Fitting a nanobody to Methanocaldococcus jannaschii thioredoxin

How does a binder grip a surface that is part greasy and part charged? This site on thioredoxin from Methanocaldococcus jannaschii sets a loop of valine and phenylalanine residues beside a helix and a strand that carry glutamates. A nanobody must cover the nonpolar atoms without leaving charges or backbone groups cut off from water with no partner.

The target sequence is: MVRVMVVIRIFGTGCPKCNQTYENVKKAVEELGIDAEIVKVTDVNEIAEWVFVTPGVAFDDVIVFEGKIPSVEEIKEELKSYLEGK

The starting nanobody is: QVQLQESGGGLVQPGGSLRLSCAASGFTFSDSPMSWVRQAPGEGREWVSGITGKRGRTDYADSVKGRFTIARDNVKNTLYLLMDSLKSDDTAVYYCAKMAPFKDSENIGYVDSWGQGTQVTVSS

Predicted structure:
């Protein structure tokens, strides 16, 4: 198993905003060239343990976006900051 | 059937403290995000604080951050709001709210069930 720098969880039930968030996360990871595991969390009971509104994004166990579609640039900035402080 | 019963409200002086409780039944409490919502006279309802299910992540409206603490006891099925440094602007009816499940086409949880509310009055 390839060691990853971060696990990125995307919380959503498959809505358009959640799908766009997933695509933006994929693009941000690709542009940064980092090793990340991207996980969709779609079970409503599990989502409700993490966030109050969807879409949500967590880096490892830290919620970084909630209730918005973050841009590719916003995601890249947050990833850089998170990994530098890790 | 979902039942939510608030208690602990009352009259308090500015700077005082109160602890609100909400006894919950009729659903799997530990799985549900819960919120406190308040309504001042002549105003709409204002979200005050929320807590997620088993992970227990909390969030607060800017107007109460640092003064209020939300907590849940998943064994006793009870939601709490600890209010410190109360101000006259905090005067309102406070409602315990069970959040609705997420849906495929909706990204924002709605309140599924409300309690009857408990009055908090802050006056000198």
């Amino acid at each position: 198993m390839v060691r990853v720098m971060v696990v990125i969880r995307i919380f959503g039930t498959g809505c358009p905003k959640c799908n766009q968030t997933y695509e933006n996360v994929k693009k941000a990871v690709e542009e940064l060239g980092i090793d990340a595991e991207i996980v969709k969390v779609t079970d409503v009971n599990e989502i409700a343990e993490w966030v109050f509104v969807t879409p949500g994004v967590a880096f490892d166990d830290v919620i970084v976006f909630e209730g918005k579609i973050p841009s590719v640039e916003e995601i890249k900035e947050e990833l850089k900051s998170y990994l530098e402080g890790k | 059937q979902v039942q939510l019963q608030e208690s602990g409200g009352g009259l308090v002086q500015p700077g005082g403290s109160l602890r609100l409780s909400c006894a919950a039944s009729g659903f799997t409490f530990s799985d549900s995000p819960m919120s406190w919502v308040r309504q001042a006279p002549g105003e709409g309802r204002e979200w005050v604080s929320g807590i997620t299910g088993k992970r227990g992540r909390t969030d607060y409206a800017d107007s109460v951050k640092g003064r209020f603490t939300i907590a849940r006891d998943n064994v006793k099925n009870t939601l709490y709001l600890l209010m410190d440094s109360l101000k006259s602007d905090d005067t309102a009816v406070y409602y315990c709210a069970k959040m609705a499940p997420f849906k495929d086409s909706e990204n924002i949880g709605y309140v599924d069930s409300w309690g009857q509310g408990t009055q908090v009055t802050v006056s000198s």

All structures here are models, and each mutation's effect on binding is computed rather than measured. Residues are numbered sequentially along each chain, not by an antibody scheme. Every trial mutates the best nanobody so far, called the current lead, and is compared with it.

Trial 1. What happens with tyrosine in place of Arg57, in CDR2? Result: predicted binding is reduced, and the starting design remains the current lead. The arginine lies against target Phe52 and Ile63, hydrogen-bonds to the backbone of target Trp50 and forms a salt bridge with target Glu66. The tyrosine variant cannot be placed reliably, so its contacts are unknown. A neutral, rigid ring is probably a poor substitute for that combination of reach and charge.

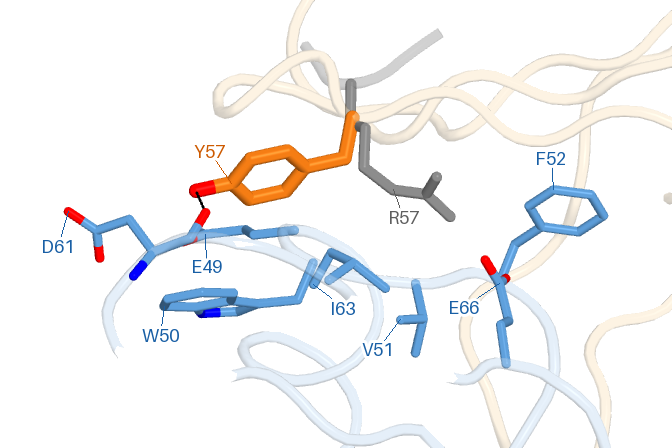
Tyrosine (orange) in place of Arg57 (gray), with target residues in blue, including Trp50, Phe52, Ile63 and Glu66. Each close-up shows one of several predicted models, with close polar atoms joined by dashes; the discussion ignores those that don't recur across predictions.

Trial 2. What about leucine in place of Pro33 in CDR1, with glycine in place of Lys103 and lysine in place of Glu106 in CDR3? Result: predicted binding is improved, and all three mutations are kept. The pose shifts, and position 33 trades target Ala48 for Phe52. Position 103 exchanges a backbone hydrogen bond to target Thr13 for one to Thr54, while position 106, formerly grazing target Thr54, rests against Phe52 and Val53. Binder Ser105 gains hydrogen bonds to the backbone of target Phe52 and binder Pro101 meets target Val44, although binder Phe102 loses several contacts. Better coverage of the nonpolar loop may explain the gain, but no single mutation can take the credit.

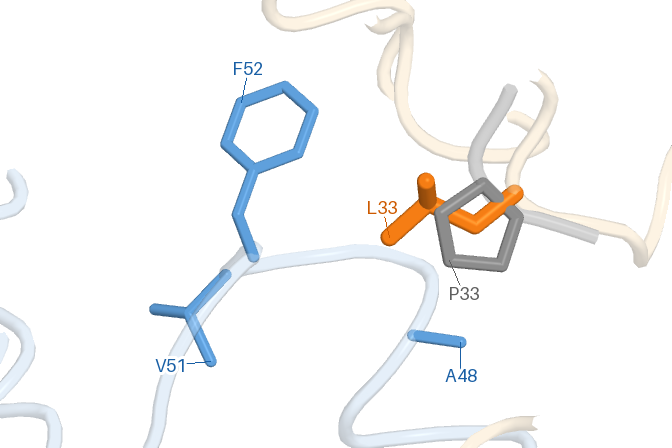
Leucine in place of Pro33, with target Ala48, Val51 and Phe52.

Trial 3. How does asparagine in place of Asp104, in CDR3, fare? Result: predicted binding is slightly improved, making this the current lead. Aspartate only brushes target Phe52 and Val53, whereas asparagine settles against Val53. A neutral amide is plausibly easier than a carboxylate to hold beside nonpolar side chains.

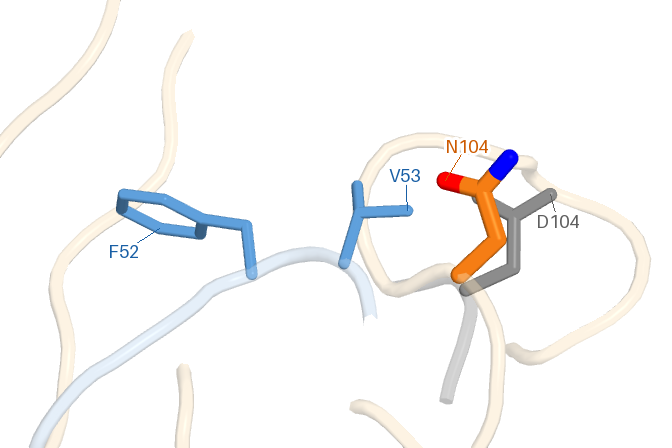
Asparagine in place of Asp104, with target Phe52 and Val53.

Trial 4. What if CDR3 takes glutamate in place of Gly103, aspartate in place of Asn104 and tyrosine in place of Lys106? Result: the combination reduces predicted binding and is dropped. Glu103 loses glycine's backbone hydrogen bond with target Thr54. Asp104 takes up that bond and forms a salt bridge with target Lys17, but leaves Val53. Tyr106 touches the same residues as lysine, while binder Ser105 loses its backbone pairing with target Phe52. The rearrangement may cost more than the salt bridge returns, though the mutations' separate effects are unresolved.

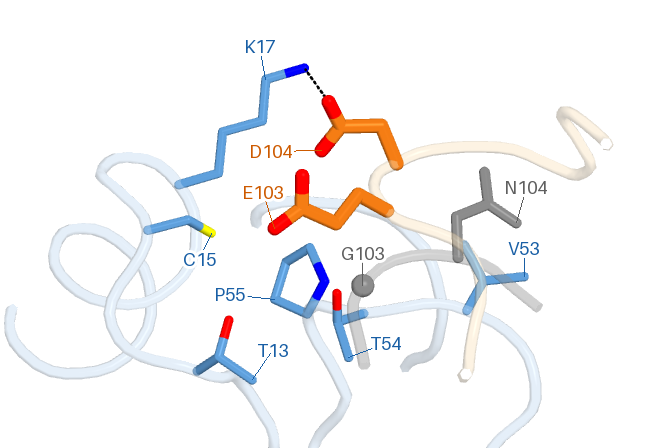
Aspartate in place of Asn104 and glutamate in place of Gly103, with the old binder overlaid on the new pose near target Lys17, Val53 and Thr54.

Trial 5. What does alanine in place of Gly103 do? Result: predicted binding is essentially unchanged, and glycine stays. Alanine keeps the backbone hydrogen bond with target Thr54, suggesting room for a methyl group. Binder Gly53 loses its backbone bond with target Ala48 at no evident net cost.

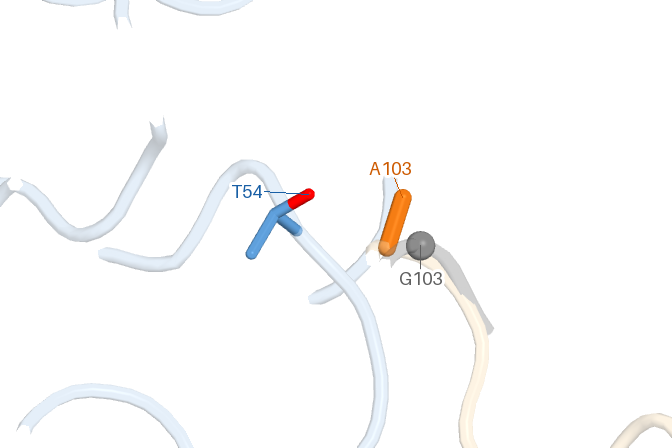
Alanine in place of Gly103, with target Thr54.

Trial 6. How about valine in place of Asp59, in CDR2? Result: predicted binding is reduced, so aspartate is retained. Both side chains contact target Phe52. Elsewhere, binder Lys106 loses target Phe52 and Val53, while new contacts form with target Thr13, Asn45 and Ala48. These exchanges do not clearly explain the outcome, but a greasier side chain beside an aromatic ring is evidently no guarantee of a gain.

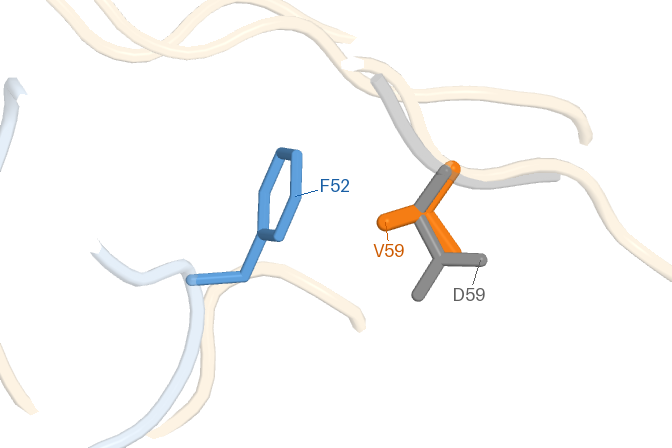
Valine in place of Asp59, with target Phe52.

Trial 7. What follows from glycine in place of Arg55, in CDR2? Result: predicted binding is greatly reduced, and the current lead stands. Arginine lies along target Glu49 and Trp50, whereas the glycine variant yields no trustworthy model of the complex. Removing the side chain probably sacrifices both contact surface and a positive charge near an acidic patch, and may loosen the loop.

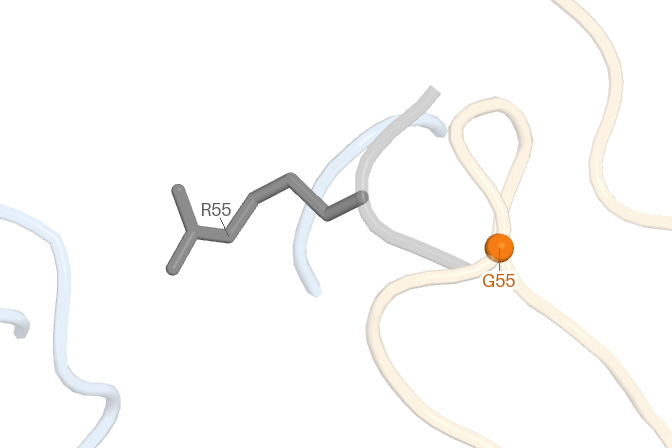
Glycine in place of Arg55, with the old binder overlaid on the new pose.

Trial 8. What of methionine in place of Arg55, together with serine in place of Gly103? Result: the pair reduces predicted binding, and neither is kept. Methionine preserves contact with target Glu49 and Trp50 and adds a backbone hydrogen bond with Glu49. Serine keeps the backbone bond with target Thr54, but binder Arg57 loses contact with target Phe52. The missing guanidinium group at 55 may matter, although serine could share the blame.

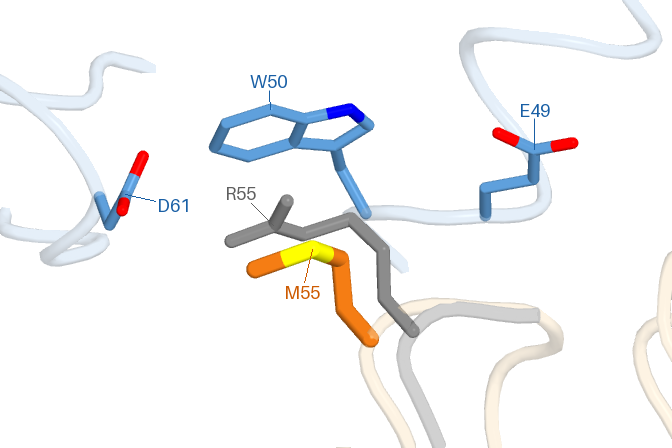
Methionine in place of Arg55, with target Glu49, Trp50 and Asp61.

Trial 9. What does tyrosine in place of Lys106 do alone? Result: predicted binding is improved, and tyrosine joins the current lead. Lysine touches target Phe52 and Val53, while tyrosine in this model concentrates on Phe52. Contact between aromatic rings plausibly outweighs the lost backbone bond between binder Gly103 and target Thr54. This suggests that the setback in trial 4 involves the accompanying acidic mutations.

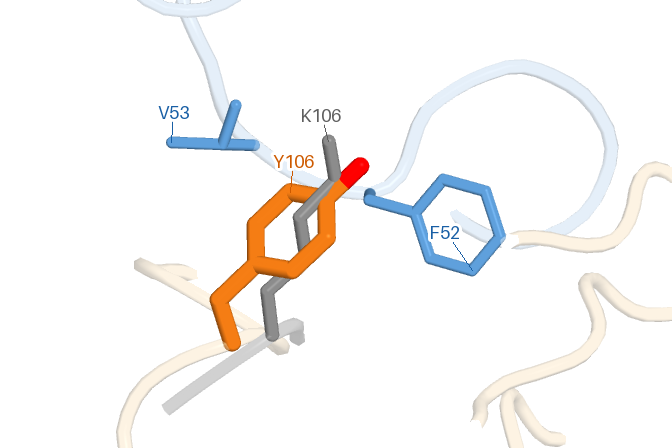
Tyrosine in place of Lys106, with target Phe52 and Val53.

Trial 10. How does CDR3 respond to alanine in place of Ser105? Result: predicted binding stays about the same, and serine remains. Alanine gives up the hydroxyl's hydrogen bond to target Phe52 but keeps the backbone pairing and close contact with that residue. Binder Gly103 also regains its bond with target Thr54. The hydroxyl therefore seems dispensable.

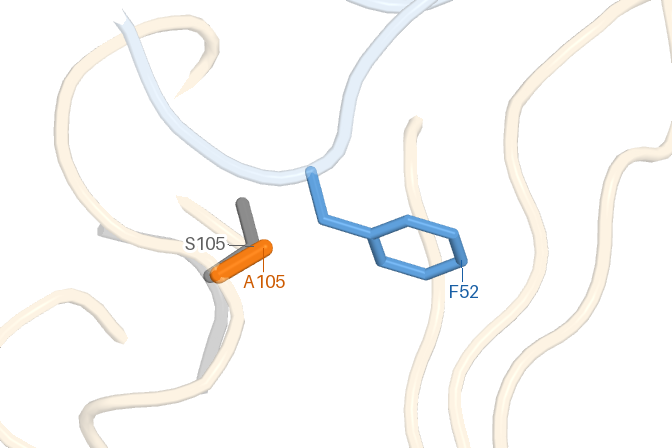
Alanine in place of Ser105, with target Phe52.

Trial 11. What comes of isoleucine in place of Leu33, with glycine in place of Phe102 in CDR3? Result: together they improve predicted binding, and both are carried forward. Isoleucine keeps leucine's contact with target Phe52 and also reaches Ala48, while binder Thr52 gains target Val51. Glycine scarcely reaches target Val44, where the phenylalanine rested. Isoleucine's branch near the backbone may fit better between helix and loop, but this trial cannot separate the two mutations.

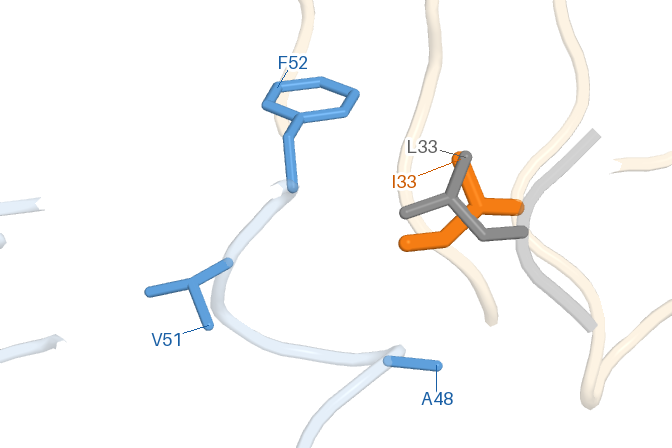
Isoleucine in place of Leu33, with target Ala48, Val51 and Phe52.

Trial 12. What happens with lysine in place of Arg55 and tyrosine in place of Asn104? Result: predicted binding is sharply reduced, and both are discarded. Lysine still lies against target Glu49 and Trp50, and tyrosine against target Val53. Binder Lys54 even gains a salt bridge with target Glu49, though binder Asp31 loses target Asn45. The contacts do not account for so large a drop, and either mutation could be responsible.

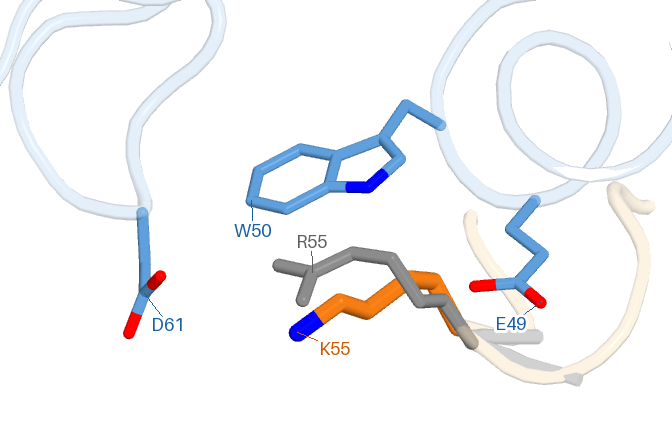
Lysine in place of Arg55, with target Glu49, Trp50 and Asp61.

Trial 13. What is the effect of valine in place of Pro101, in CDR3? Result: predicted binding is about level, so proline stays. Both residues sit against target Val44, suggesting that a compact nonpolar side chain suffices without proline's ring.

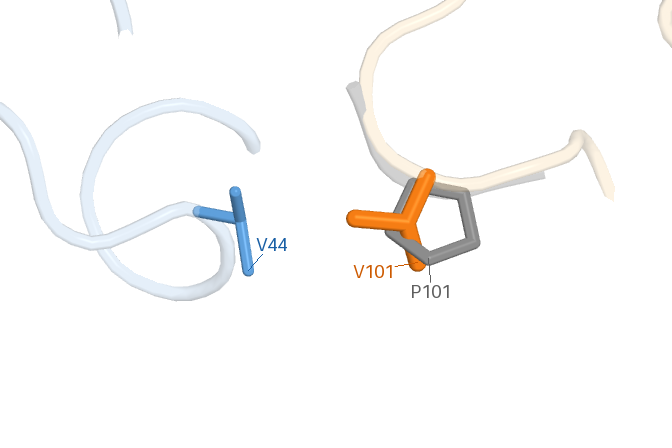
Valine in place of Pro101, with target Val44.

Trial 14. How does leucine in place of Ile33 fare, now that position 102 is glycine? Result: predicted binding is reduced, and isoleucine is kept. Leucine holds target Phe52 but loses Ala48. Binder Asp31 leaves target Asn45 and sits near the like-charged Glu49, and a new salt bridge between binder Arg55 and target Asp61 apparently fails to compensate. Because leucine and isoleucine are isomers, this single mutation points to shape as the deciding factor.

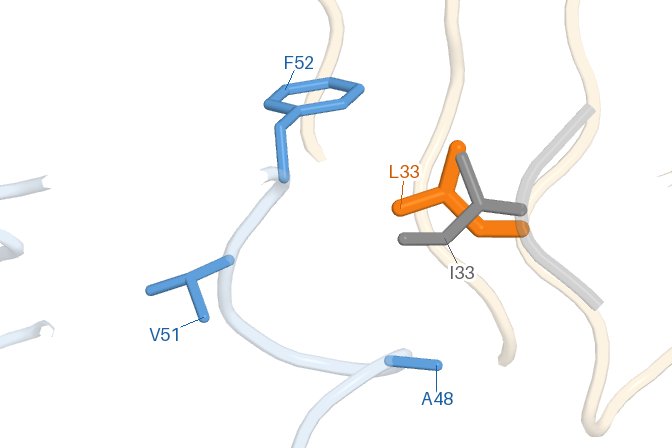
Leucine in place of Ile33, with target Ala48, Val51 and Phe52.

Trial 15. What about alanine in place of both Ile33 and CDR3's Gly109? Result: the pair reduces predicted binding, leaving the current lead as it is. Ala33 loses target Phe52 and only skims Ala48, while position 109 makes no lasting target contact in either form. Lost nonpolar contact at 33 is the likelier cause, though Ala109 could alter the loop's shape.

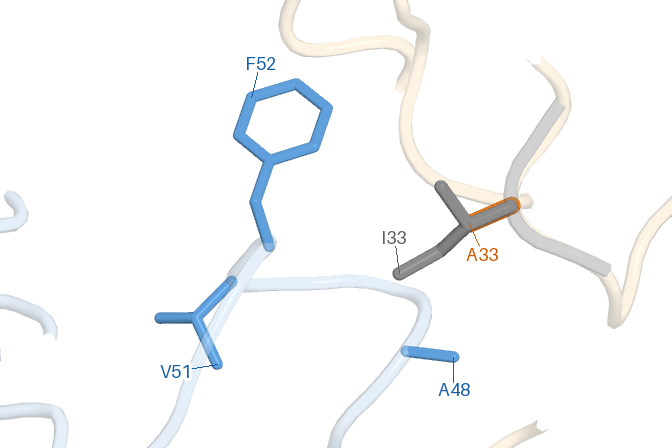
Alanine in place of Ile33, with target Ala48, Val51 and Phe52.

The best design overall comes from trial 11 and differs from the start by Ile33, Gly102, Gly103, Asn104 and Tyr106. Its predicted binding is greatly improved over the start, and its interface is modelled with confidence.

Its sequence is: QVQLQESGGGLVQPGGSLRLSCAASGFTFSDSIMSWVRQAPGEGREWVSGITGKRGRTDYADSVKGRFTIARDNVKNTLYLLMDSLKSDDTAVYYCAKMAPGGNSYNIGYVDSWGQGTQVTVSS

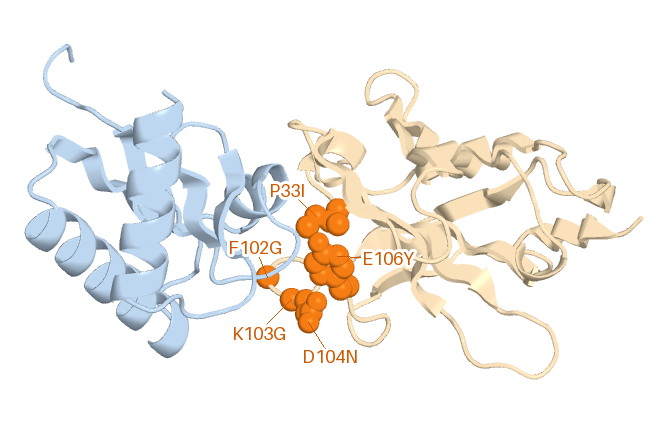
The final complex, with the target pale blue, the binder pale orange and side chains that differ from the start as orange spheres.

What, then, does this target want? The predictions favor surrounding target Phe52 with all three binder loops. In CDR1, isoleucine at 33 spans target Ala48 and Phe52. In CDR3, an aromatic tyrosine at 106 meets target Phe52 and, in the final model, Val53, while neutral asparagine is slightly preferred to aspartate at 104. Position 105 pairs with the target backbone as either serine or alanine, 103 accepts glycine or alanine, and 101 accepts proline or valine.

In CDR2, where binder Thr52 and Gly53 hydrogen-bond to the target helix's backbone, the predictions favor keeping Asp59 and the arginines at 55 and 57, which lie by target Glu49 and Glu66 respectively. Every variant lacking either arginine fares worse, although some carry a second mutation. The predictions also argue against leucine at 33, valine at 59 and, less certainly, alanine at 33 or paired acidic residues at 103 and 104.